The target is a SnoaL-like domain-containing protein from Streptosporangiales, and the sequence shown may be only one domain of it. SnoaL-like domains are small, compact folds found in a varied family of proteins, some of them enzymes.
Target sequence: MKEHMMSREVAKEPRDLSRLFFERVNAGDVGGVVELFEPDAVSRFPDGTLAVGHDQLRAAFEELVASGVEFSAVDDRPSLVNGDLAMTSRHLPIGDVPVEVARRQADGSWRWVLDWANVLTS

The binder is a nanobody, a single antibody domain that reaches its target mainly through three loops, CDR1, CDR2 and CDR3.
Starting binder sequence: QVQLQESGGGLVMTGGSLRLSCAVSGRIPDNTIMAWFRQAPGKEREFVSGMRWGGDPTYSADSVKDRFTISRDKTKNTVYLQMNSLKPEDTAVYYCAALTGKFPEFFISEKAYDYWGQGTQVTVSS

The predicted pose of the binder on its target:
């Protein structure tokens, strides 16, 4: 019932996705993190495992939130946008470059479709 | 699967140097983040320095970045922390840790790390 009465900010631009991701992880909002992904999105994690779809993504993010990690700030790189598709990325201090593909939704918001945790490794 | 054992701690004078070692048993994938944390008496455990097992770059907390250097030797399966220009404020138990999980974005958070050593005491005296 409370979730029905509360609405979440949607990603109005592709660059909003990473900000919302870290804010929602920090707030313990697993449902809100999952909503940043399309229902059939695929994430490849650094250990080589895949999460396919919301159920598997939710399980991974439940573990993340339960660990109690926090992240204070993300400095996104410029997004590359072509119509209803965008690539988003960031440069982590440890050298990783996560890259994602986002897609514009019918309501104009953006969600991630593909997530490759670090494109600099094989 | 991974076991970590620190060594090299001890008593050292202000301004001195010390090198900590972390022996790793088991296979370490290149994308594993190896890090040093420390915990001073009465304080929370804090990130000191980290790097990918596969190599550069390294990242160190601002308080130590000009004085401490993390490195690793793949042939000895060992991670090191070279500590120079030591200060009394560096007195702490130093822990080696490994992050093999899915979320390297959180590598400065101790809670992201899957494997921990038991720690080695470093005491810097006046």

Residues are numbered sequentially along each chain shown, not by an antibody scheme. The site on the target mixes greasy and charged surface. Phe45, Leu64, Val69, Phe71, Leu92 and Ile94 offer hydrophobic contact, while Asp47, Glu63 and Asp96 supply negative charge. In the starting model, CDR3 covers much of this surface with Phe103, Phe106 and Phe107, while CDR1 and CDR2 reach the loop around Pro93 to Asp96. Both the structures and the effects on binding described here are computed, and none has been tested in the laboratory. Each trial edits the baseline, meaning the best design so far, and an edit is carried forward only if the result says so.

Tyr59, in CDR2, rests against the target's Pro93. The edit is Tyr59→Thr, which trades a large aromatic ring for a small polar side chain. How is the thermodynamic favourability of binding affected?

Result: It is predicted to be essentially unaffected, and the baseline stays as it is. Thr59 still touches Pro93 in the model. The ring's extra bulk probably adds little here.

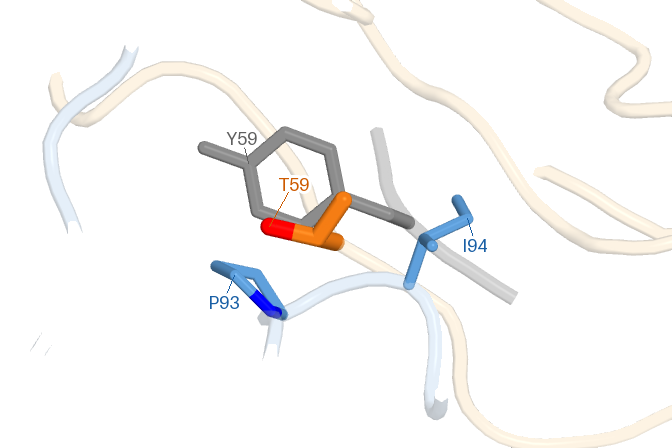
Close-up of Tyr59→Thr, with the old side chain gray, the new one orange and the target's Pro93 and Ile94 blue. Here and below, any dashes link polar atoms that lie close in one sampled model; some don't hold up in repeat predictions, and the text doesn't count them.

Glu105, in CDR3, lies against the target's Phe22 and Leu92. The edit is Glu105→Arg, which reverses the side chain's charge. Does this variant bind the target less well than the baseline?

Result: Yes, it is predicted to bind less well, and the baseline is kept. The model doesn't place Arg105 reliably, so no new contacts can be read from it. One possible reason is that a positive charge suits this area poorly, since the target's own Arg90 is close to Leu92 in the sequence.

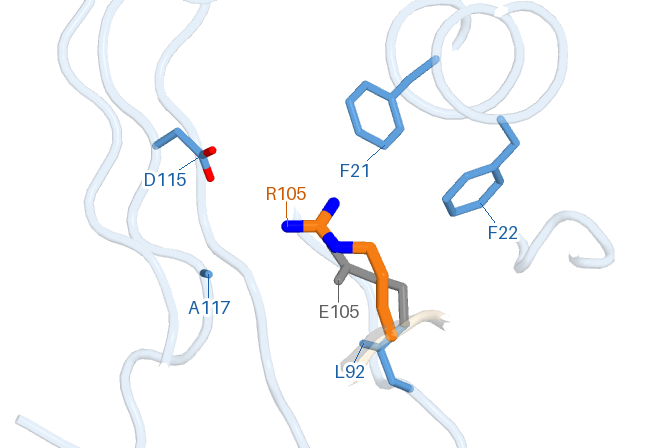
Close-up of Glu105→Arg, with the target's Phe21, Phe22, Leu92, Asp115 and Ala117.

Asn31, in CDR1, uses its side chain to hydrogen-bond to the backbone of the target's Pro46. The edit is Asn31→Gln, which keeps the amide group but lengthens the side chain. Would it leave the binder binding the target any differently from the baseline?

Result: No, the predicted binding is essentially the same, and the baseline does not change. Gln31 makes only marginal contact with Pro46 and Asp47, and the hydrogen bond is gone. That bond is probably worth little to the prediction.

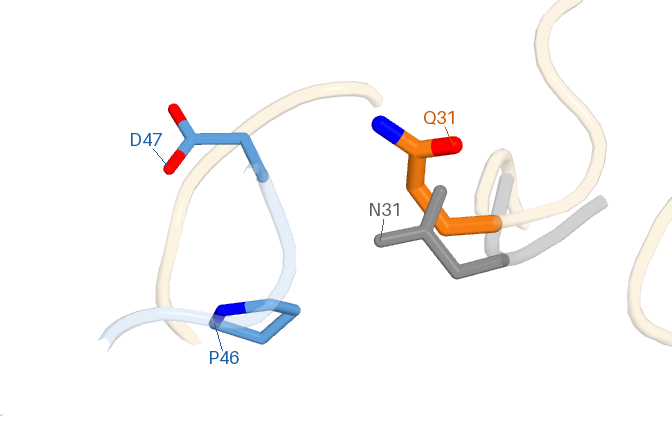
Close-up of Asn31→Gln, with the target's Pro46 and Asp47.

Lys102, in CDR3, lies along the target's Phe45 and forms a salt bridge with Asp47. The edit is Lys102→Arg, which retains the positive charge in a different head group. How does the variant bind the target compared with the baseline?

Result: It is predicted to bind just as the baseline does, so the edit is not carried forward. Arg102 touches Phe45 and Asp47, but its salt bridge is now with Glu63. With acidic residues at both places, either positive side chain can probably find a partner.

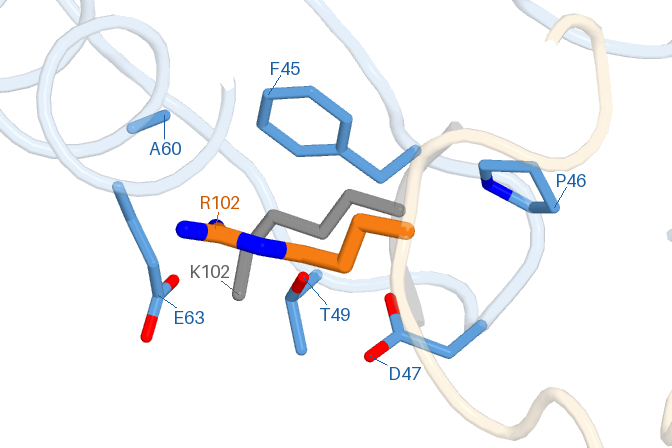
Close-up of Lys102→Arg, with the target's Phe45, Pro46, Asp47, Thr49, Ala60 and Glu63.

Phe107, in CDR3, sits against the target's Pro93 and Ile94. The edit is Phe107→Leu, which removes the aromatic ring but leaves the side chain hydrophobic. What is the call: keep, cut or indifferent?

Result: Indifferent; predicted binding is flat, and the baseline stands. Leu107 touches the same two residues, and the binder's Arg52 also comes to rest on Ile94. A greasy side chain seems to be enough here, with or without a ring.

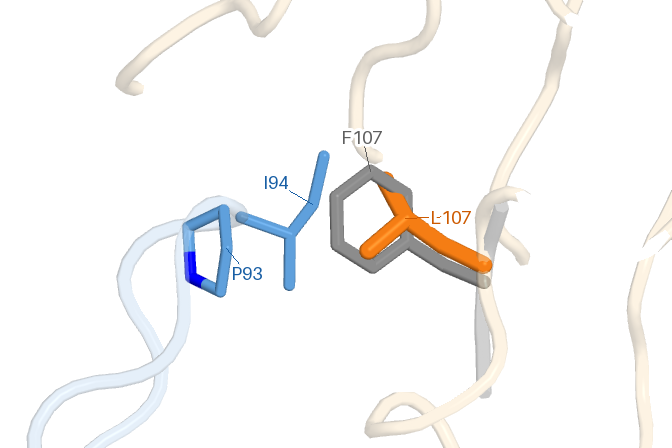
Close-up of Phe107→Leu, with the target's Pro93 and Ile94.

Phe106, in CDR3, reaches into a hydrophobic patch of the target, touching Phe22, Val25, Leu64, Val69, Glu70 and Phe71. The edit is Phe106→Tyr, which adds a hydroxyl group to the ring. Is it likely to hurt the interaction with the target?

Result: No, the interaction is expected to stay about the same, and the baseline is retained. Tyr106 keeps most of those contacts but loses Val25, and the binder's neighbouring Ser109 loses its contact with Val69. Keeping the aromatic ring probably preserves most of what this position offers.

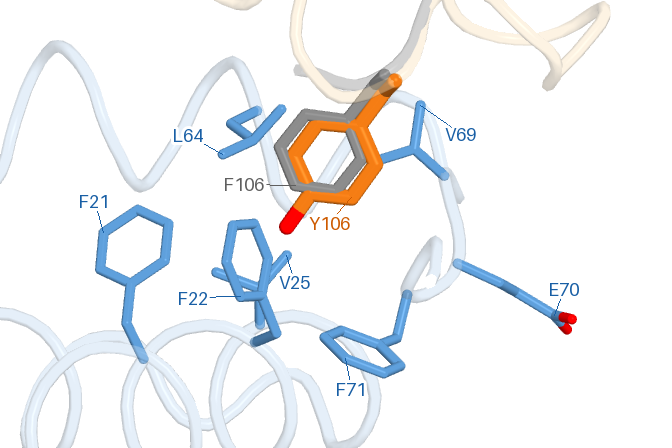
Close-up of Phe106→Tyr, with the target's Phe21, Phe22, Val25, Leu64, Val69, Glu70 and Phe71.

Gly55, in CDR2, has no lasting contact with the target. The edit is Gly55→Ser, which adds a small polar side chain. How is the thermodynamic favourability of binding affected?

Result: It is predicted to stay level, and the baseline does not move. Ser55 finds no lasting contact either, although the binder's Pro57 loses its touch on Ile94. A small change away from the target would be expected to matter little.

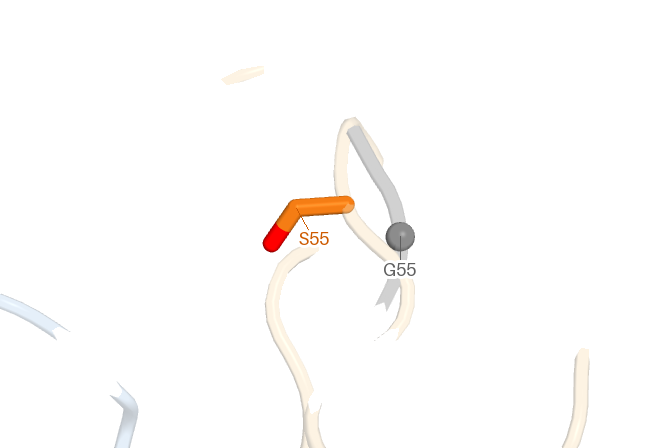
Close-up of Gly55→Ser, where no target residue is close enough to be drawn.

Arg52, in CDR2, forms a salt bridge with the target's Asp96. The edit is Arg52→Lys, which exchanges one positively charged side chain for another. Does this variant bind the target less well than the baseline?

Result: No, it is predicted to bind better, and Lys52 is carried forward into the new baseline. The salt bridge with Asp96 remains, and Lys52 now also lies against Ile94. The binder's Pro104 gains contacts with Leu92 and Asp96. Lysine's flexible hydrocarbon chain may let it serve both the greasy and the acidic neighbour.

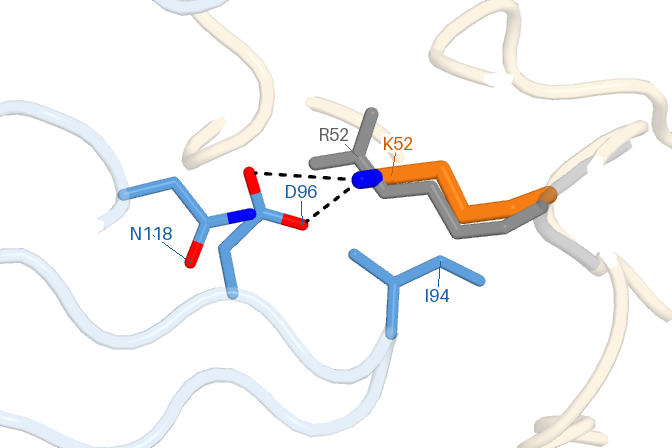
Close-up of Arg52→Lys, with the target's Ile94, Asp96 and Asn118.

Ser109, in CDR3, is only marginally in contact with the target's Val69 and Glu70. The edit is Ser109→Gln, which puts a longer polar side chain in its place. Would it leave the binder binding the target any differently from the baseline?

Result: Yes, more strongly, according to the prediction, and Gln109 joins the baseline. It rests on Val69, and its side chain hydrogen-bonds to the backbone of Glu70. A few contacts elsewhere are lost, including those of the binder's Glu105 and Phe106 with Phe22. The extra length probably lets a polar group reach a partner that serine does not.

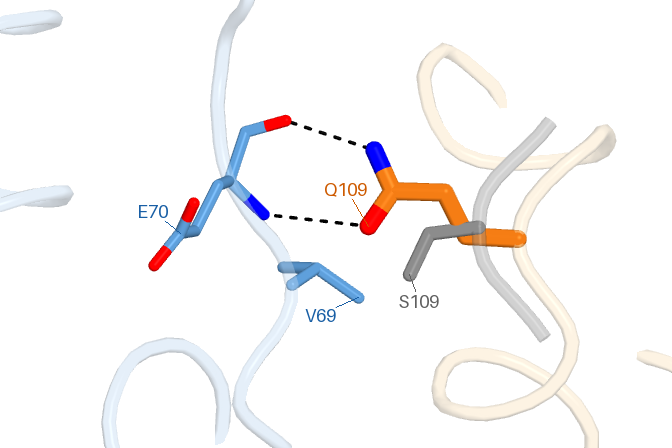
Close-up of Ser109→Gln, with the target's Val69 and Glu70.

Pro57, in CDR2, touches the target's Ile94 and Gly95. The edit is Pro57→Val, replacing a ring-closed residue with a branched hydrophobic one. How does the variant bind the target compared with the baseline?

Result: It is predicted to bind about as well as the baseline, which stays in place. Val57 touches the same two residues, while the binder's Pro104 loses its contact with Asp96. The two side chains are both compact and hydrophobic, which probably explains the even result.

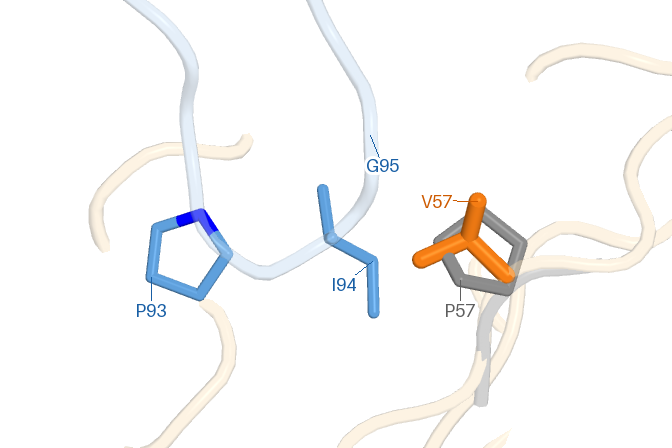
Close-up of Pro57→Val, with the target's Pro93, Ile94 and Gly95.

Four edits now come together: Ile33→Leu + Gly50→Leu + Phe103→Leu + Phe107→Ile. In the baseline, Ile33 (CDR1) touches the target's Ile94, and Gly50 (CDR2) only grazes it. In CDR3, Phe103 contacts Phe45, Ala60, Phe61 and Leu64, while Phe107 covers Pro93 and Ile94. Keep, cut or indifferent?

Result: Cut; binding is predicted to worsen by a large margin, and none of the four is carried forward. The model gives no reliable placement for the new side chains. All four remain hydrophobic, so greasiness alone is evidently not enough; a poorer fit is likely, but the trial cannot say which edit causes it.

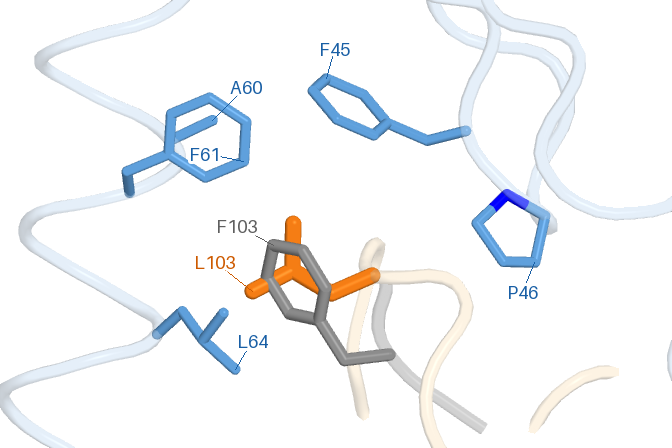
Close-up of Phe103→Leu, with the target's Phe45, Pro46, Ala60, Phe61 and Leu64.

Asn31 still holds its side-chain hydrogen bond to the backbone of the target's Pro46. The edit is Asn31→Ser, which shortens the side chain but leaves it polar. Is it likely to hurt the interaction with the target?

Result: No, the interaction is predicted to remain much the same, and the baseline keeps Asn31. Ser31 touches Pro46 without the hydrogen bond, and the binder's Glu105 gains a salt bridge with Arg90. As with glutamine, losing the bond carries no visible predicted cost.

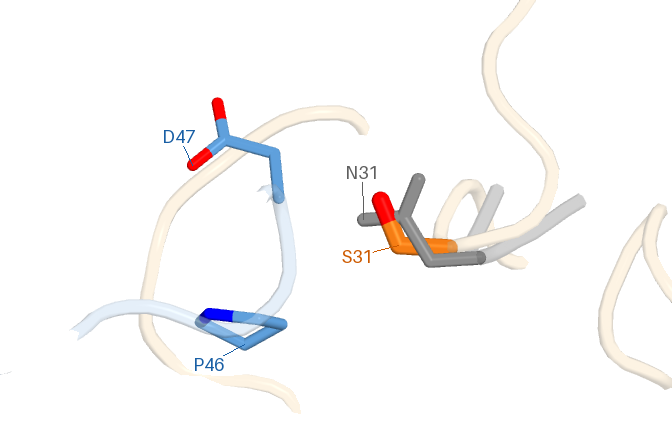
Close-up of Asn31→Ser, with the target's Pro46 and Asp47.

The next combination is Asn31→Asp + Lys52→Arg + Phe103→Leu + Phe106→Leu. Asn31 bonds to Pro46, and Lys52 pairs with Asp96 while touching Ile94. Phe103 lies against Phe45, Ala60, Phe61 and Leu64, and Phe106 against Leu64, Val69, Glu70 and Phe71, all on the target. How is the thermodynamic favourability of binding affected?

Result: It is predicted to go down sharply, and the baseline is unchanged. No dependable pose emerges for the edited residues. Losing two aromatic rings from the hydrophobic patch may be part of the reason, but the edits are not separated.

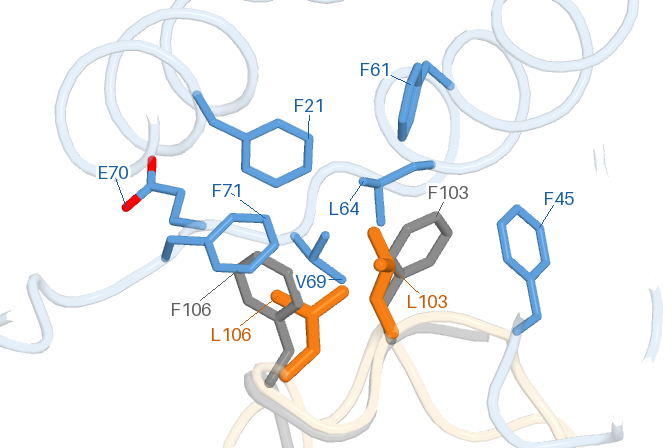
Close-up of Phe106→Leu and Phe103→Leu, with the target's Phe21, Phe45, Phe61, Leu64, Val69, Glu70 and Phe71.

Another set of four is Lys52→Asp + Lys102→Trp + Pro104→Leu + Lys111→His. Lys52 pairs with the target's Asp96 and touches Ile94. In CDR3, Lys102 lies on Phe45, Pro104 touches Pro46 and Asp96, and Lys111 rests on Gly68. Does this variant bind the target less well than the baseline?

Result: Yes, much less well by prediction, so the baseline remains. The new side chains have no trustworthy placement. Asp52 would bring negative charge towards the target's Asp96, a likely source of repulsion, though the share of each edit is unknown.

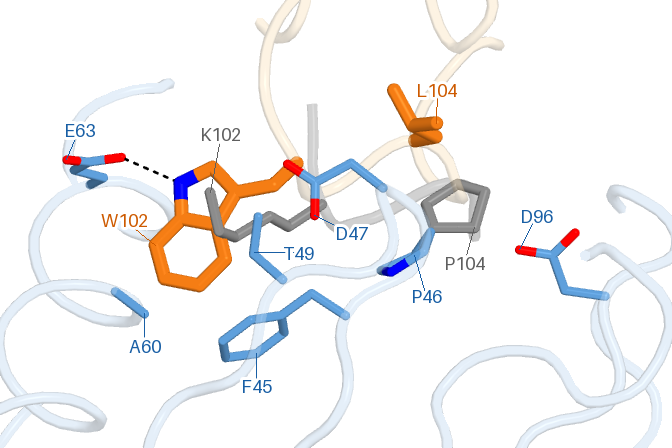
Close-up of Lys102→Trp and Pro104→Leu, with the target's Phe45, Pro46, Asp47, Thr49, Ala60, Glu63 and Asp96.

The edits here are Gly50→Glu + Tyr59→Asn + Glu105→Tyr + Phe107→Leu. Gly50 grazes the target's Ile94, Tyr59 touches Pro93, Glu105 lies on Leu92, and Phe107 covers Pro93 and Ile94. Would they leave the binder binding the target any differently from the baseline?

Result: Yes, far more weakly in the prediction, and the baseline holds. The binder settles differently on the target. Tyr105 gains Phe22, Leu64 and Phe71 alongside Leu92, but Leu107 moves to Ser67 and Val69, and neither Glu50 nor Asn59 has a lasting contact. New contacts for Tyr105 probably don't make up for the contacts lost around Pro93 and Ile94, and no single edit can be blamed.

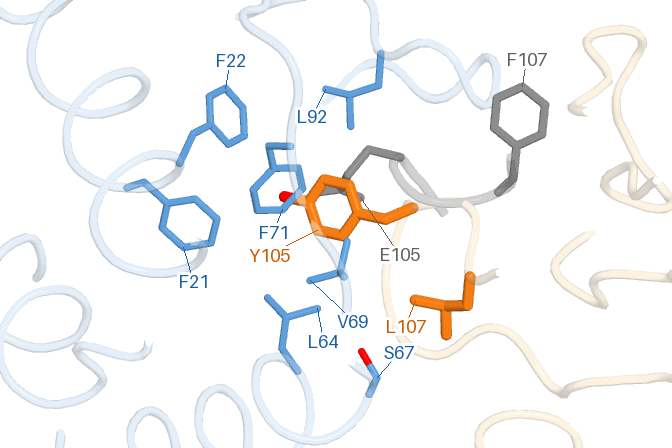
Close-up of Glu105→Tyr and Phe107→Leu, with the target's Phe21, Phe22, Leu64, Ser67, Val69, Phe71 and Leu92.

The next group is Asn31→Ser + Ile33→Val + Pro57→Val + Pro104→Thr. Asn31 hydrogen-bonds to the backbone of the target's Pro46, Ile33 touches Ile94, Pro57 touches Ile94 and Gly95, and Pro104 touches Pro46 and Asp96. How does the variant bind the target compared with the baseline?

Result: It is predicted to bind more tightly, and all four edits enter the new baseline. Val33 and Val57 keep their predecessors' contacts, Thr104 keeps Pro46 but loses Asp96, and Ser31 is barely in reach of the target. Elsewhere, the binder's Lys102 gains a salt bridge with Glu63, while Phe103 gains Glu63 and loses Ala60 and Phe61. Asn31→Ser and Pro57→Val are each flat alone, so the gain may come from Ile33→Val, Pro104→Thr or the combination.

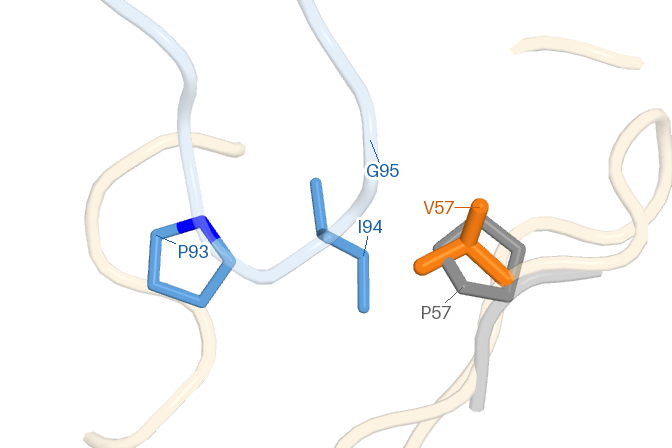
Close-up of Pro57→Val, with the target's Pro93, Ile94 and Gly95.

Thr58, in CDR2, is at the edge of contact with the target's Pro93. The edit is Thr58→Ala, which removes the side chain's hydroxyl group. Keep, cut or indifferent?

Result: Indifferent; predicted binding is flat, and Thr58 stays in the baseline. Ala58 has no lasting contact with the target. So little was at stake here that a neutral result is unsurprising.

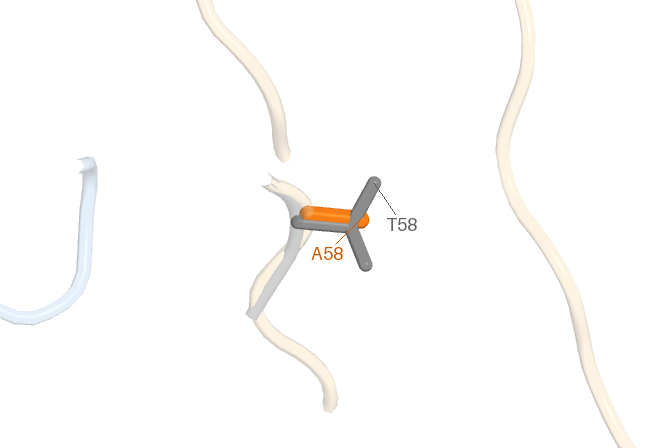
Close-up of Thr58→Ala, where no target residue is close enough to be drawn.

Four CDR3 edits are combined: Gly101→Asn + Lys102→Glu + Phe103→Met + Phe107→Arg. Gly101 grazes the target's Asp47, Lys102 touches Phe45 and pairs with Glu63, Phe103 lies on Glu63 and Leu64, and Phe107 covers Pro93 and Ile94. Are they likely to hurt the interaction with the target?

Result: Yes, they are predicted to hurt it badly, and the baseline is not replaced. The edited residues have no reliable pose. Glu102 would put negative charge near the acidic Asp47 and Glu63, and Arg107 would put charge on a greasy contact; both are plausible causes, but neither is isolated.

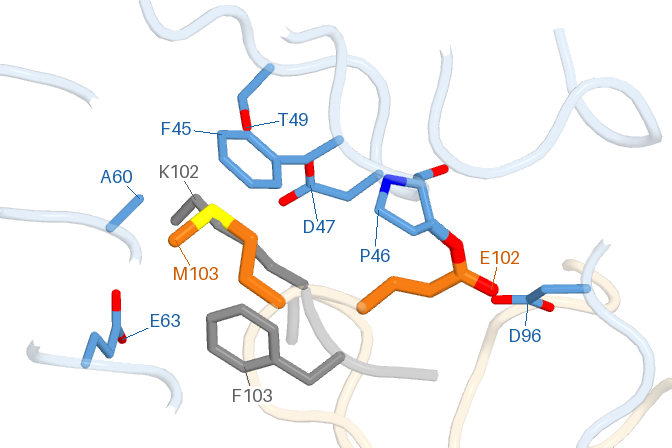
Close-up of Phe103→Met and Lys102→Glu, with the target's Phe45, Pro46, Asp47, Thr49, Ala60, Glu63 and Asp96.

The overall best design is therefore the baseline formed by Asn31→Ser + Ile33→Val + Pro57→Val + Pro104→Thr on top of Arg52→Lys and Ser109→Gln. It is predicted to bind far better than the starting design.
Final binder sequence: QVQLQESGGGLVMTGGSLRLSCAVSGRIPDSTVMAWFRQAPGKEREFVSGMKWGGDVTYSADSVKDRFTISRDKTKNTVYLQMNSLKPEDTAVYYCAALTGKFTEFFIQEKAYDYWGQGTQVTVSS

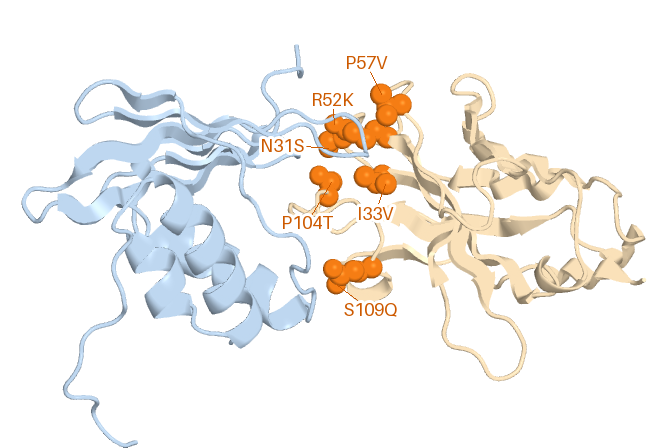
The whole final complex, with the target pale blue, the binder pale orange and the side chains that differ from the start shown as orange spheres.

What does this target want from a binder? The predictions favor a hydrophobic CDR3 core flanked by well-placed charge. Position 106 suits an aromatic side chain against Leu64, Val69 and Phe71: phenylalanine and tyrosine score alike, while leucine appears only in a failed combination. Position 103 is best left as phenylalanine, since leucine and methionine occur only in groups that fare far worse, though none of those groups isolates it. Position 107 needs a hydrophobic side chain on Pro93 and Ile94, and leucine alone serves as well as phenylalanine.

Positive charge is favored at two places. Lysine at 52 meets both Asp96 and Ile94 and is predicted to beat arginine, while at 102 either lysine or arginine can pair with the nearby acids. At 109, glutamine's reach to Val69 and the backbone of Glu70 is predicted to help. Compact hydrophobic residues suit 33 and 57 beside Ile94, although the benefit of valine at 33 is not separated from its companions. Positions 31, 55, 58 and 59 tolerate the single changes tried, so they look like poor places to seek large gains.

The predictions advise against arginine at 105, where glutamate can pair with the target's Arg90. They also give reason to be wary of negative charge at 52 or 102, facing the target's acids, and of changing several core CDR3 residues at once, though those warnings rest on combined edits and remain tentative.